Reading a minibinder interface on a Sphingomonas DUF6894 protein

Our target is a DUF6894 domain-containing protein from Sphingomonas, and the sequence here may be just one domain of it.

Target sequence: MPRFYFDLYNGLGLTKDEEGQAAPDEGAARDLAIESIRSLLGDEVQGGELDLRGRVEIKRDTGEVVMQVRFDEAVSVRLPEESRHH

We start from a helical minibinder of 91 residues.

Starting design: QNYSKRYIKIFEELVDFVIERFKARGNDKVSKLSIKLHFRQYVKKYVKEHGGIDEKEFIKLFTEYLRKHLGELYVDIDKLEKELEKFLEEQ

Backbone model:
Amino acid sequence: MPRFYFDLYNGLGLTKDEEGQAAPDEGAARDLAIESIRSLLGDEVQGGELDLRGRVEIKRDTGEVVMQVRFDEAVSVRLPEESRHH
Amino acid sequence: QNYSKRYIKIFEELVDFVIERFKARGNDKVSKLSIKLHFRQYVKKYVKEHGGIDEKEFIKLFTEYLRKHLGELYVDIDKLEKELEKFLEEQ
């Protein structure tokens, strides 16, 4: 199976994935990234915060960036309409 | 820094060790990537606040993470921590 590397960009800066992880294809790698982002955000919500500024950059062992998944692509956020009045 | 280079390989082995224990209990929904990404944030915050991390601090932080985020099982954390320490000594 191909090996993908999942670099995280957020308020703590860049956290490189030194080991990578095997996944059968790019779609599977994307699903893994989404799941991991949701886990990170869920922990933040437990602490009373939600910061959607960030992304995971998915790379192959060559360093080629295959894709990225933004935090705001991994979840849907709905706000009360009343809080957005003109 | 005690963490970044010294523990990278050991960390993957720790995660594999934990995944195997959850699978043995019938829980195969635990994601290796989620643990790796999520816990690295805890380590990064810890190092920022304390200037570094040693092996015992790393194990304690990891067991605290597991209790908080994967504690759907009633796990004897003291036993798990000792097993992790023994596993690391054998590496």
């Amino acid at each position: 199976m191909p090996r993908f590397y999942f670099d995280l960009y957020n308020g703590l800066g860049l956290t490189k994935d030194e080991e990578g992880q095997a996944a059968p294809d790019e779609g599977a790698a994307r699903d893994l990234a989404i799941e991991s982002i949701r886990s990170l955000l869920g922990d933040e919500v437990q602490g009373g915060e939600l910061d959607l500024r960030g992304r995971v950059e998915i790379k192959r062992d060559t360093g080629e960036v295959v894709m990225q998944v933004r935090f705001d692509e991994a979840v849907s956020v709905r706000l009360p309409e009343e809080s957005r009045h003109h | 820094q005690n963490y970044s280079k010294r523990y990278i390989k050991i960390f993957e082995e720790l995660v594999d060790f934990v995944i195997e224990r959850f699978k043995a209990r019938g829980n195969d929904k635990v994601s290796k990537l989620s643990i790796k990404l999520h816990f690295r944030q805890y380590v990064k915050k810890y190092v920022k606040e304390h200037g570094g991390i040693d092996e015992k601090e790393f194990i304690k932080l990891f067991t605290e993470y597991l209790r908080k985020h994967l504690g759907e099982l009633y796990v004897d954390i003291d036993k798990l921590e000792k097993e992790l320490e023994k596993f690391l000594e054998e590496q």

The site has an acidic side and a more hydrophobic one. A target loop runs from N10 to Q21, offering exposed backbone, T15 and the acidic D17, E18 and E19. Beside it, strand residues F6 and L8 meet a helix bearing L32, S36, S39, L40 and D43. The binder lays its second helix across this surface, with its first helix near the acidic stretch and its third near the target's D43.

All the structures and binding changes here come from a computational model judging predicted interfaces, and none is measured. Each variant is built on the best design so far, the template, and compared with it. Edits always refer to binder residues.

We begin with K29E+L33Y+Q41W, and what happens to predicted binding is that it falls sharply. In the template, the binder's L33 rests against the target's F6, L32 and S36, and its Q41 hydrogen bonds to the target's N10 and T15. The binder's K29 only grazes the target's E35. The variant cannot be placed reliably, so we have no new contacts to read. Large aromatic rings may crowd these spots, but we cannot single out an edit.

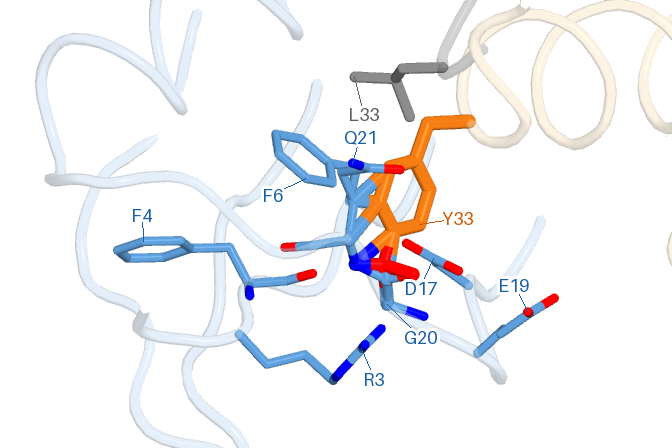
The binder's L33Y near target F6, G20 and Q21, with the old side chain gray, the new one orange and target residues blue, as in all the close-ups. Dashes in these pictures mark polar contacts in a single prediction; the text counts only contacts that most of the models share.

With Q41S+K44L, the modelled interaction with the target suffers. The binder's K44 normally donates hydrogen bonds to the target's T15 and to the backbone of its L12 and L14. A leucine side chain cannot do that, and serine is probably too short to stand in for glutamine at 41. Again the pose is uncertain, so this is reasoning from chemistry.

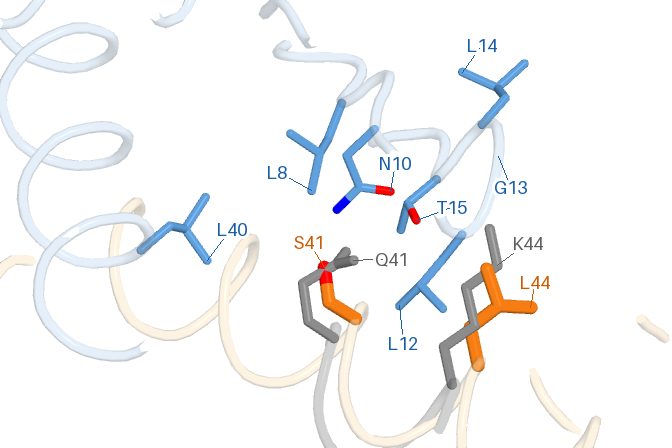
The binder's Q41S+K44L with target N10, L12, L14 and T15.

Once I8Y+H69Y is made, the binder is expected to grip about as tightly as the template. On the first helix, tyrosine lies against the target's E18 and E19 just as isoleucine does. On the third, tyrosine still touches the target's D43 but gives up histidine's hydrogen bond. Elsewhere, some packing appears and some hydrogen bonds vanish, perhaps cancelling out. We keep the template.

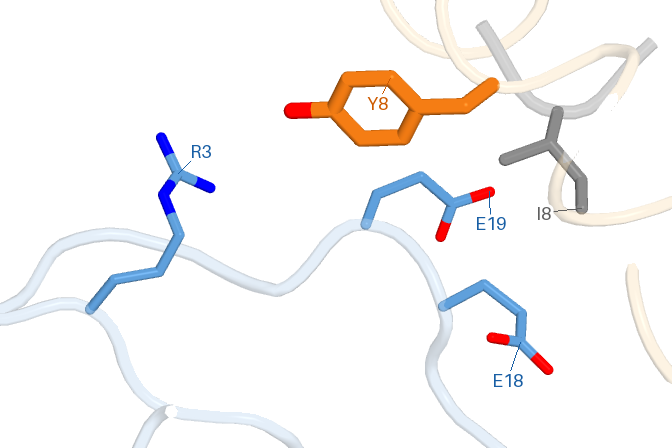
The binder's I8Y beside target E18 and E19.

For L37W+Y42F+K44M, predicted binding goes down. The binder's L37 sits loosely over the target's F6, L8, S36 and L40, where tryptophan may be too bulky. Phenylalanine lacks the hydroxyl that the binder's Y42 offers the target's D43, and methionine cannot replace lysine's hydrogen bonds to the loop. No dependable pose emerges to help us choose among these explanations.

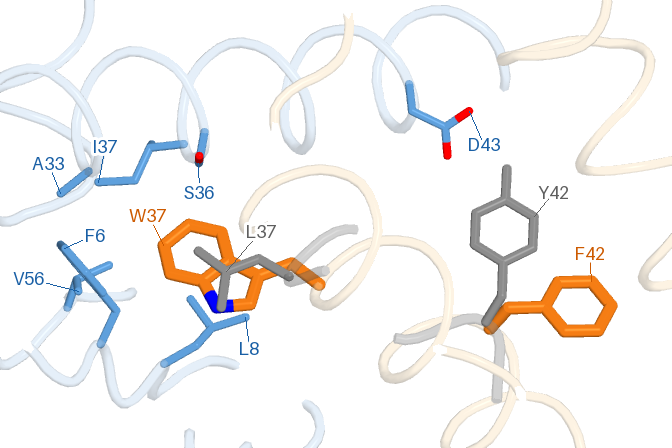
The binder's L37W+Y42F with target F6, L8, S36 and D43.

The computed interaction between the target and the E12R+H38T variant benefits. On the first helix, the binder's E12 puts a negative charge next to the target's E19, and arginine turns that repulsion into a salt bridge. On the second, threonine trades histidine's hydrogen bonds to the target's S39 and D43 for compact packing on its S39 and L40. The binder's N2 and K5 also reach the target's E18, although salt bridges to the target's D17 and D43 are lost elsewhere. Charge reversal is the tempting explanation, but the edits come as a pair. Both go into the template.

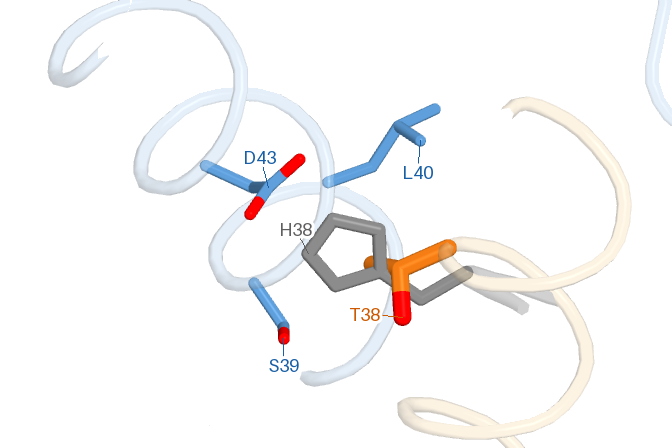
The binder's H38T with target S39, L40 and D43.

With K44L+H69A in place, the binder is predicted to hold on more loosely. Leucine at 44 still packs against the target's L12, but the hydrogen bonds to the loop disappear. Alanine at 69 no longer reaches the target's D43. Each edit strips polar contacts from an edge of the site, and keeping some hydrophobic contact apparently does not compensate.

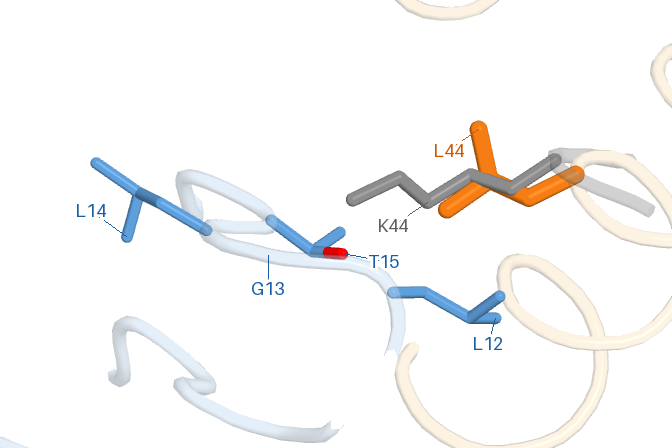
The binder's K44L against target L12, G13, L14 and T15.

What happens to computed binding with S34E+Y42K is that it drops. The binder's S34 hydrogen bonds to the target's S36. Glutamate loses that bonding and, while packing along the target helix, comes close to the like charge of the target's E35. Lysine at 42 forms a salt bridge with the target's D43 but sacrifices tyrosine's packing there. The binder's N2, K5 and I8 also lose contacts with the acidic stretch. Notice that a new salt bridge guarantees nothing.

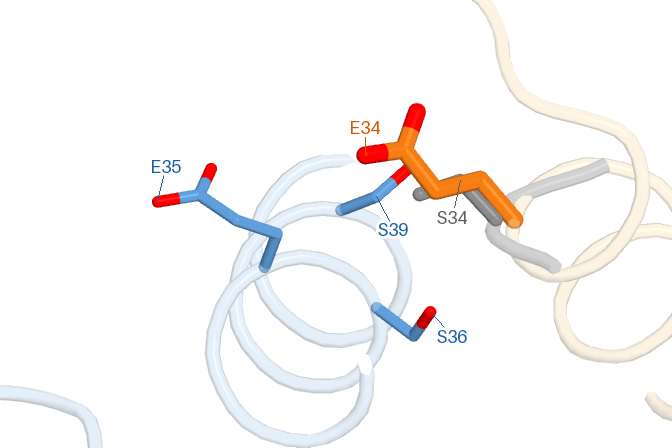
The binder's S34E near target E35, S36 and S39.

The predicted interaction also weakens with R12Q+K36N. In this template, the binder's R12 and K36 both pair with the target's E19. Glutamine keeps only the packing, and the shorter asparagine hardly reaches it. The binder's K32 picks up a salt bridge to that glutamate, seemingly without making up the difference. The likely lesson is that this acidic patch favors long, positive side chains.

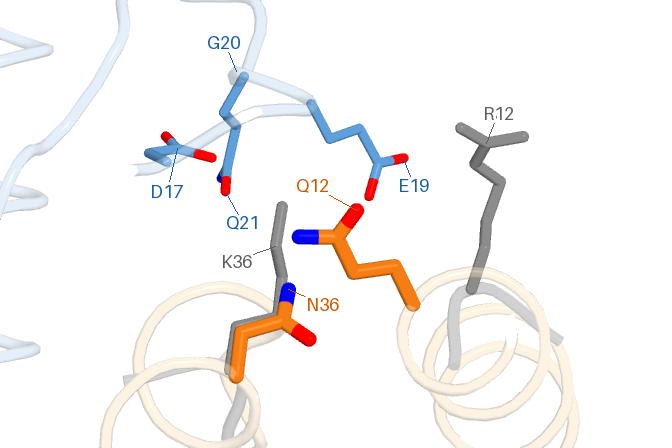
The binder's R12Q+K36N facing target D17, E19, G20 and Q21.

Make L33V+R40A+E72K, and the binder is expected to grip more tightly. Valine at 33 keeps the contact with the target's F6, leaves its L32 and S36, and settles against its Q21, with a backbone hydrogen bond there. Alanine at 40 gives up a salt bridge to the target's D17 and only brushes its T15. Position 72, on the third helix, makes no lasting contact either way, though lysine might suit an acidic target at long range. The binder's H69 gains a hydrogen bond to the target's S39. Smaller side chains may let the helix seat better, but the contacts do not clearly explain the gain. We carry all three edits forward.

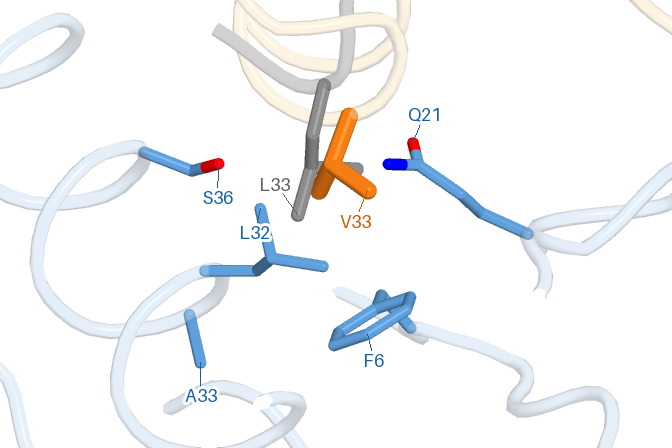
The binder's L33V among target F6, Q21, L32 and S36.

With V33L+K36R, predicted binding stays about where it is. Leucine recovers its packing on the target's L32 and S36. Arginine retains lysine's salt bridge to the target's D17 and hydrogen bond to its G20 backbone, and adds packing on its E19. The binder's H69, meanwhile, loses its bond to the target's S39. These conservative swaps look roughly equivalent, and the template stands.

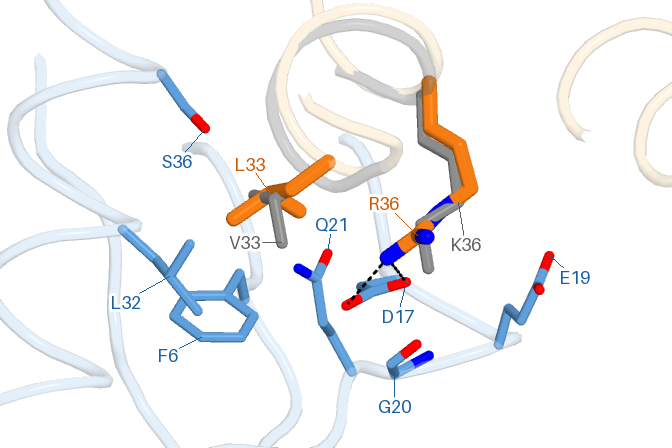
The binder's V33L+K36R with target F6, D17, E19, G20, L32 and S36.

The modelled interaction between the target and the N2S+K32L variant suffers. Near the binder's amino terminus, N2 hydrogen bonds to the target's E18 and K16 backbone, whereas serine makes no stable contact. Leucine at 32, on the second helix, packs on the target's Q21, which lysine only skims, but it removes a positive charge near the acidic loop. Either change could be responsible.

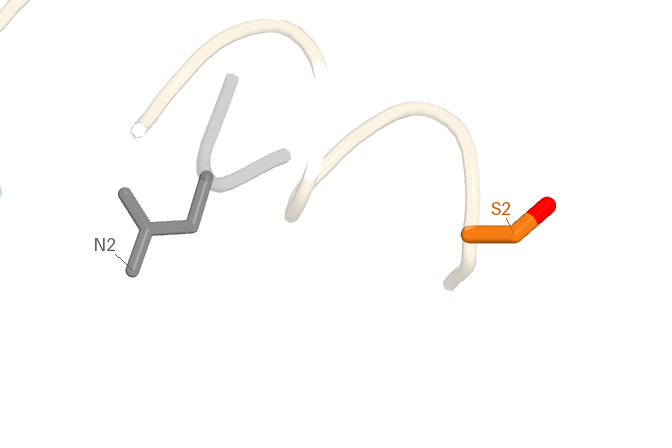
The binder's N2S, with the old binder laid onto the new pose and no target residue close enough to be drawn.

Once N2L+K36R is made, the expected grip is about the same as the template's. Leucine at 2 also lets go of the target, while arginine at 36 again reaches the target's D17, E19 and G20. So the asparagine's hydrogen bonds can be lost with no net cost, either because they matter little or because arginine offsets them. Neither edit is kept.

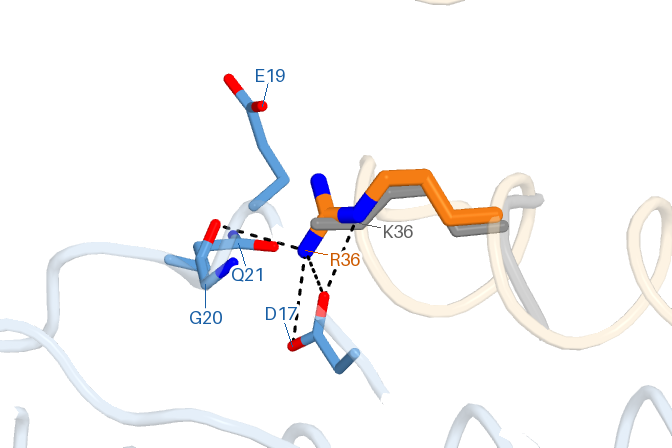
The binder's K36R with target D17, E19 and G20.

What N2K+K44Q does to predicted binding is send it steeply down. Lysine at 2 finds no lasting partner. Glutamine at 44 keeps a hydrogen bond to the target's T15 but loses the packing and the bonds to the backbone of the target's L12 and L14. Since we have just seen position 2 detach at no net cost, suspicion falls on 44. Being polar may not be enough there, as backbone carbonyls suit lysine's long reach and charged tip.

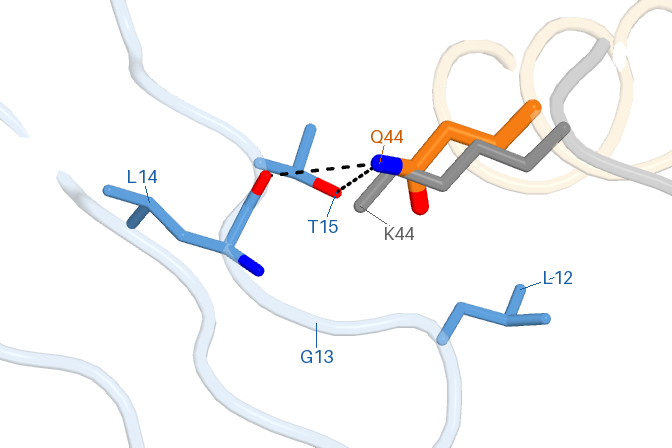
The binder's K44Q beside target L12, L14 and T15.

With A40L+Q41L, the computed interaction is weaker. Leucine at 40 now packs on the target's T15. Leucine at 41, however, keeps only a contact with the target's L8, losing glutamine's hydrogen bonds to the target's N10 and T15 and its packing on the target's L12 and L40. The spot looks hydrophobic, yet its polar groups seem to need a partner.

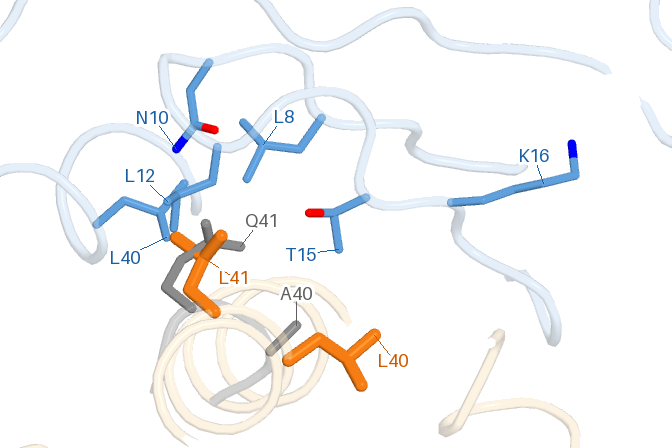
The binder's A40L+Q41L with target L8, N10, L12, T15 and L40.

Once S34E+K36R is made, the binder is predicted to hold the target more firmly. Glutamate at 34 leaves the target's S36 and both hydrogen bonds to and packs on its S39, this time without a close approach to its E35. Arginine at 36 makes its familiar contacts with the target's D17, E19 and G20. The binder's T38 and H69 also pack onto the target's S39, while its Y42 loses the bond to the target's D43. We have seen both edits in variants that brought no gain, so the benefit probably depends on their company and on the template. Both are carried forward.

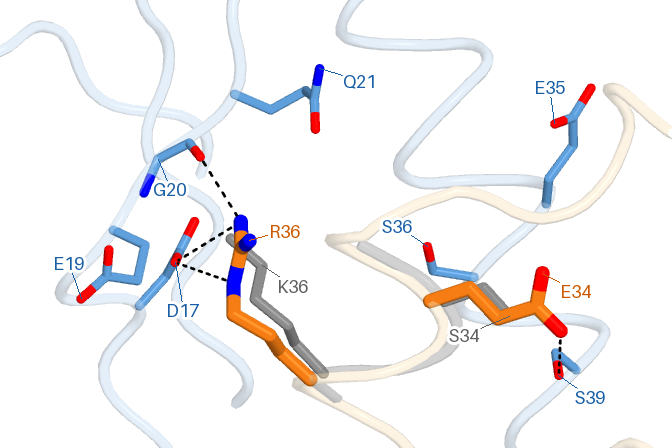
The binder's S34E+K36R with target D17, E19, G20, E35, S36 and S39.

For Q41D+I59V, modelled binding falls a long way. Aspartate at 41 keeps contact with the target's N10 and L12 but loses its T15 and L40. It is shorter than glutamine, normally cannot donate a side-chain hydrogen bond, and brings a charge among leucines. Position 59, on the third helix, stays clear of the target, though trimming it could affect the binder's own packing.

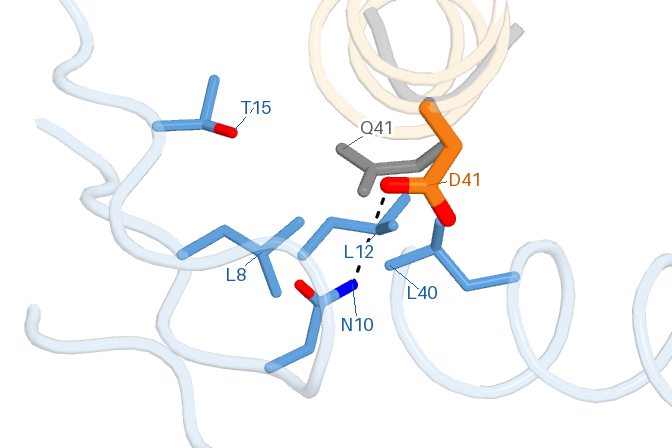
The binder's Q41D with target N10, L12, T15 and L40.

The predicted interaction between the target and the D16N+Q41D+K56E variant suffers too, though less severely. Positions 16 and 56, on the first and third helices, have no persistent target contact before or after. Aspartate at 41 loses the same partners as before. The same loss alongside different companions points to Q41D, although the contacts do not explain the difference in size.

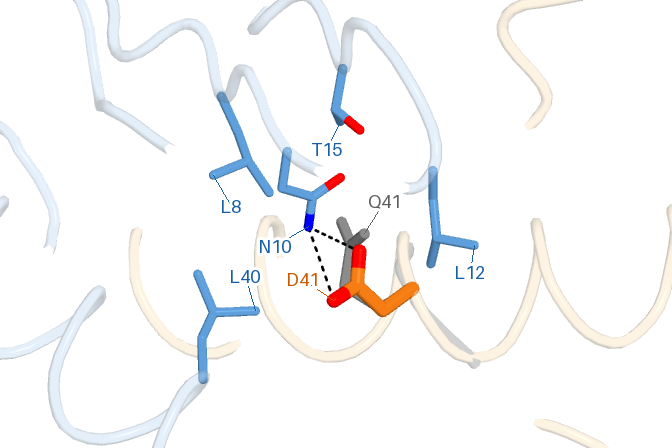
The binder's Q41D, in the D16N+Q41D+K56E variant, near target L8, N10, L12, T15 and L40.

The best design overall is therefore the template carrying E12R+L33V+S34E+K36R+H38T+R40A+E72K. It is predicted to bind far better than the starting design, and its interface is modelled with confidence.

Final design: QNYSKRYIKIFRELVDFVIERFKARGNDKVSKVEIRLTFAQYVKKYVKEHGGIDEKEFIKLFTEYLRKHLGKLYVDIDKLEKELEKFLEEQ

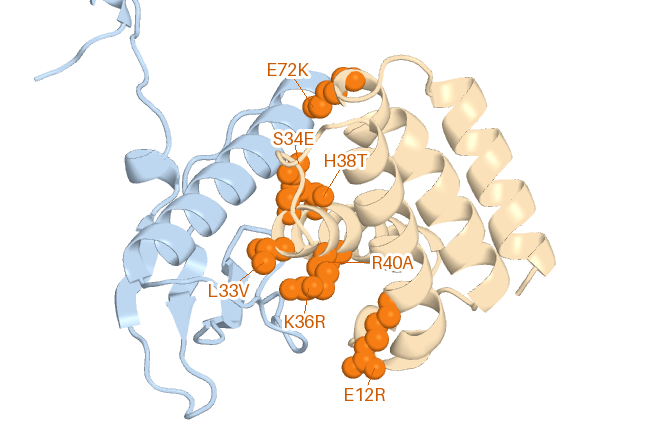
The whole final complex, with the target pale blue, the binder pale orange and side chains that differ from the start as orange spheres.

So what does this target want? The predictions favor glutamine at binder position 41, bridging the target's N10 and T15, and lysine at 44, reaching the backbone of the target's L12 and L14. Every variant that replaces either fares worse, though always with other edits present. They also favor long, positive side chains at binder positions 12 and 36, facing the target's E19 and D17.

At binder position 33, valine or leucine suits the target's F6. Around the target's S39, the favored arrangement is a compact threonine at binder position 38, histidine at 69 also reaching the target's D43, and, depending on context, glutamate at 34. Binder position 40 can be as small as alanine. The predictions argue against acid facing the target's E19 or at binder position 41, against swapping the loop's hydrogen-bond partners for hydrophobic residues, and, more tentatively, against large aromatics at binder positions 33, 37 and 41.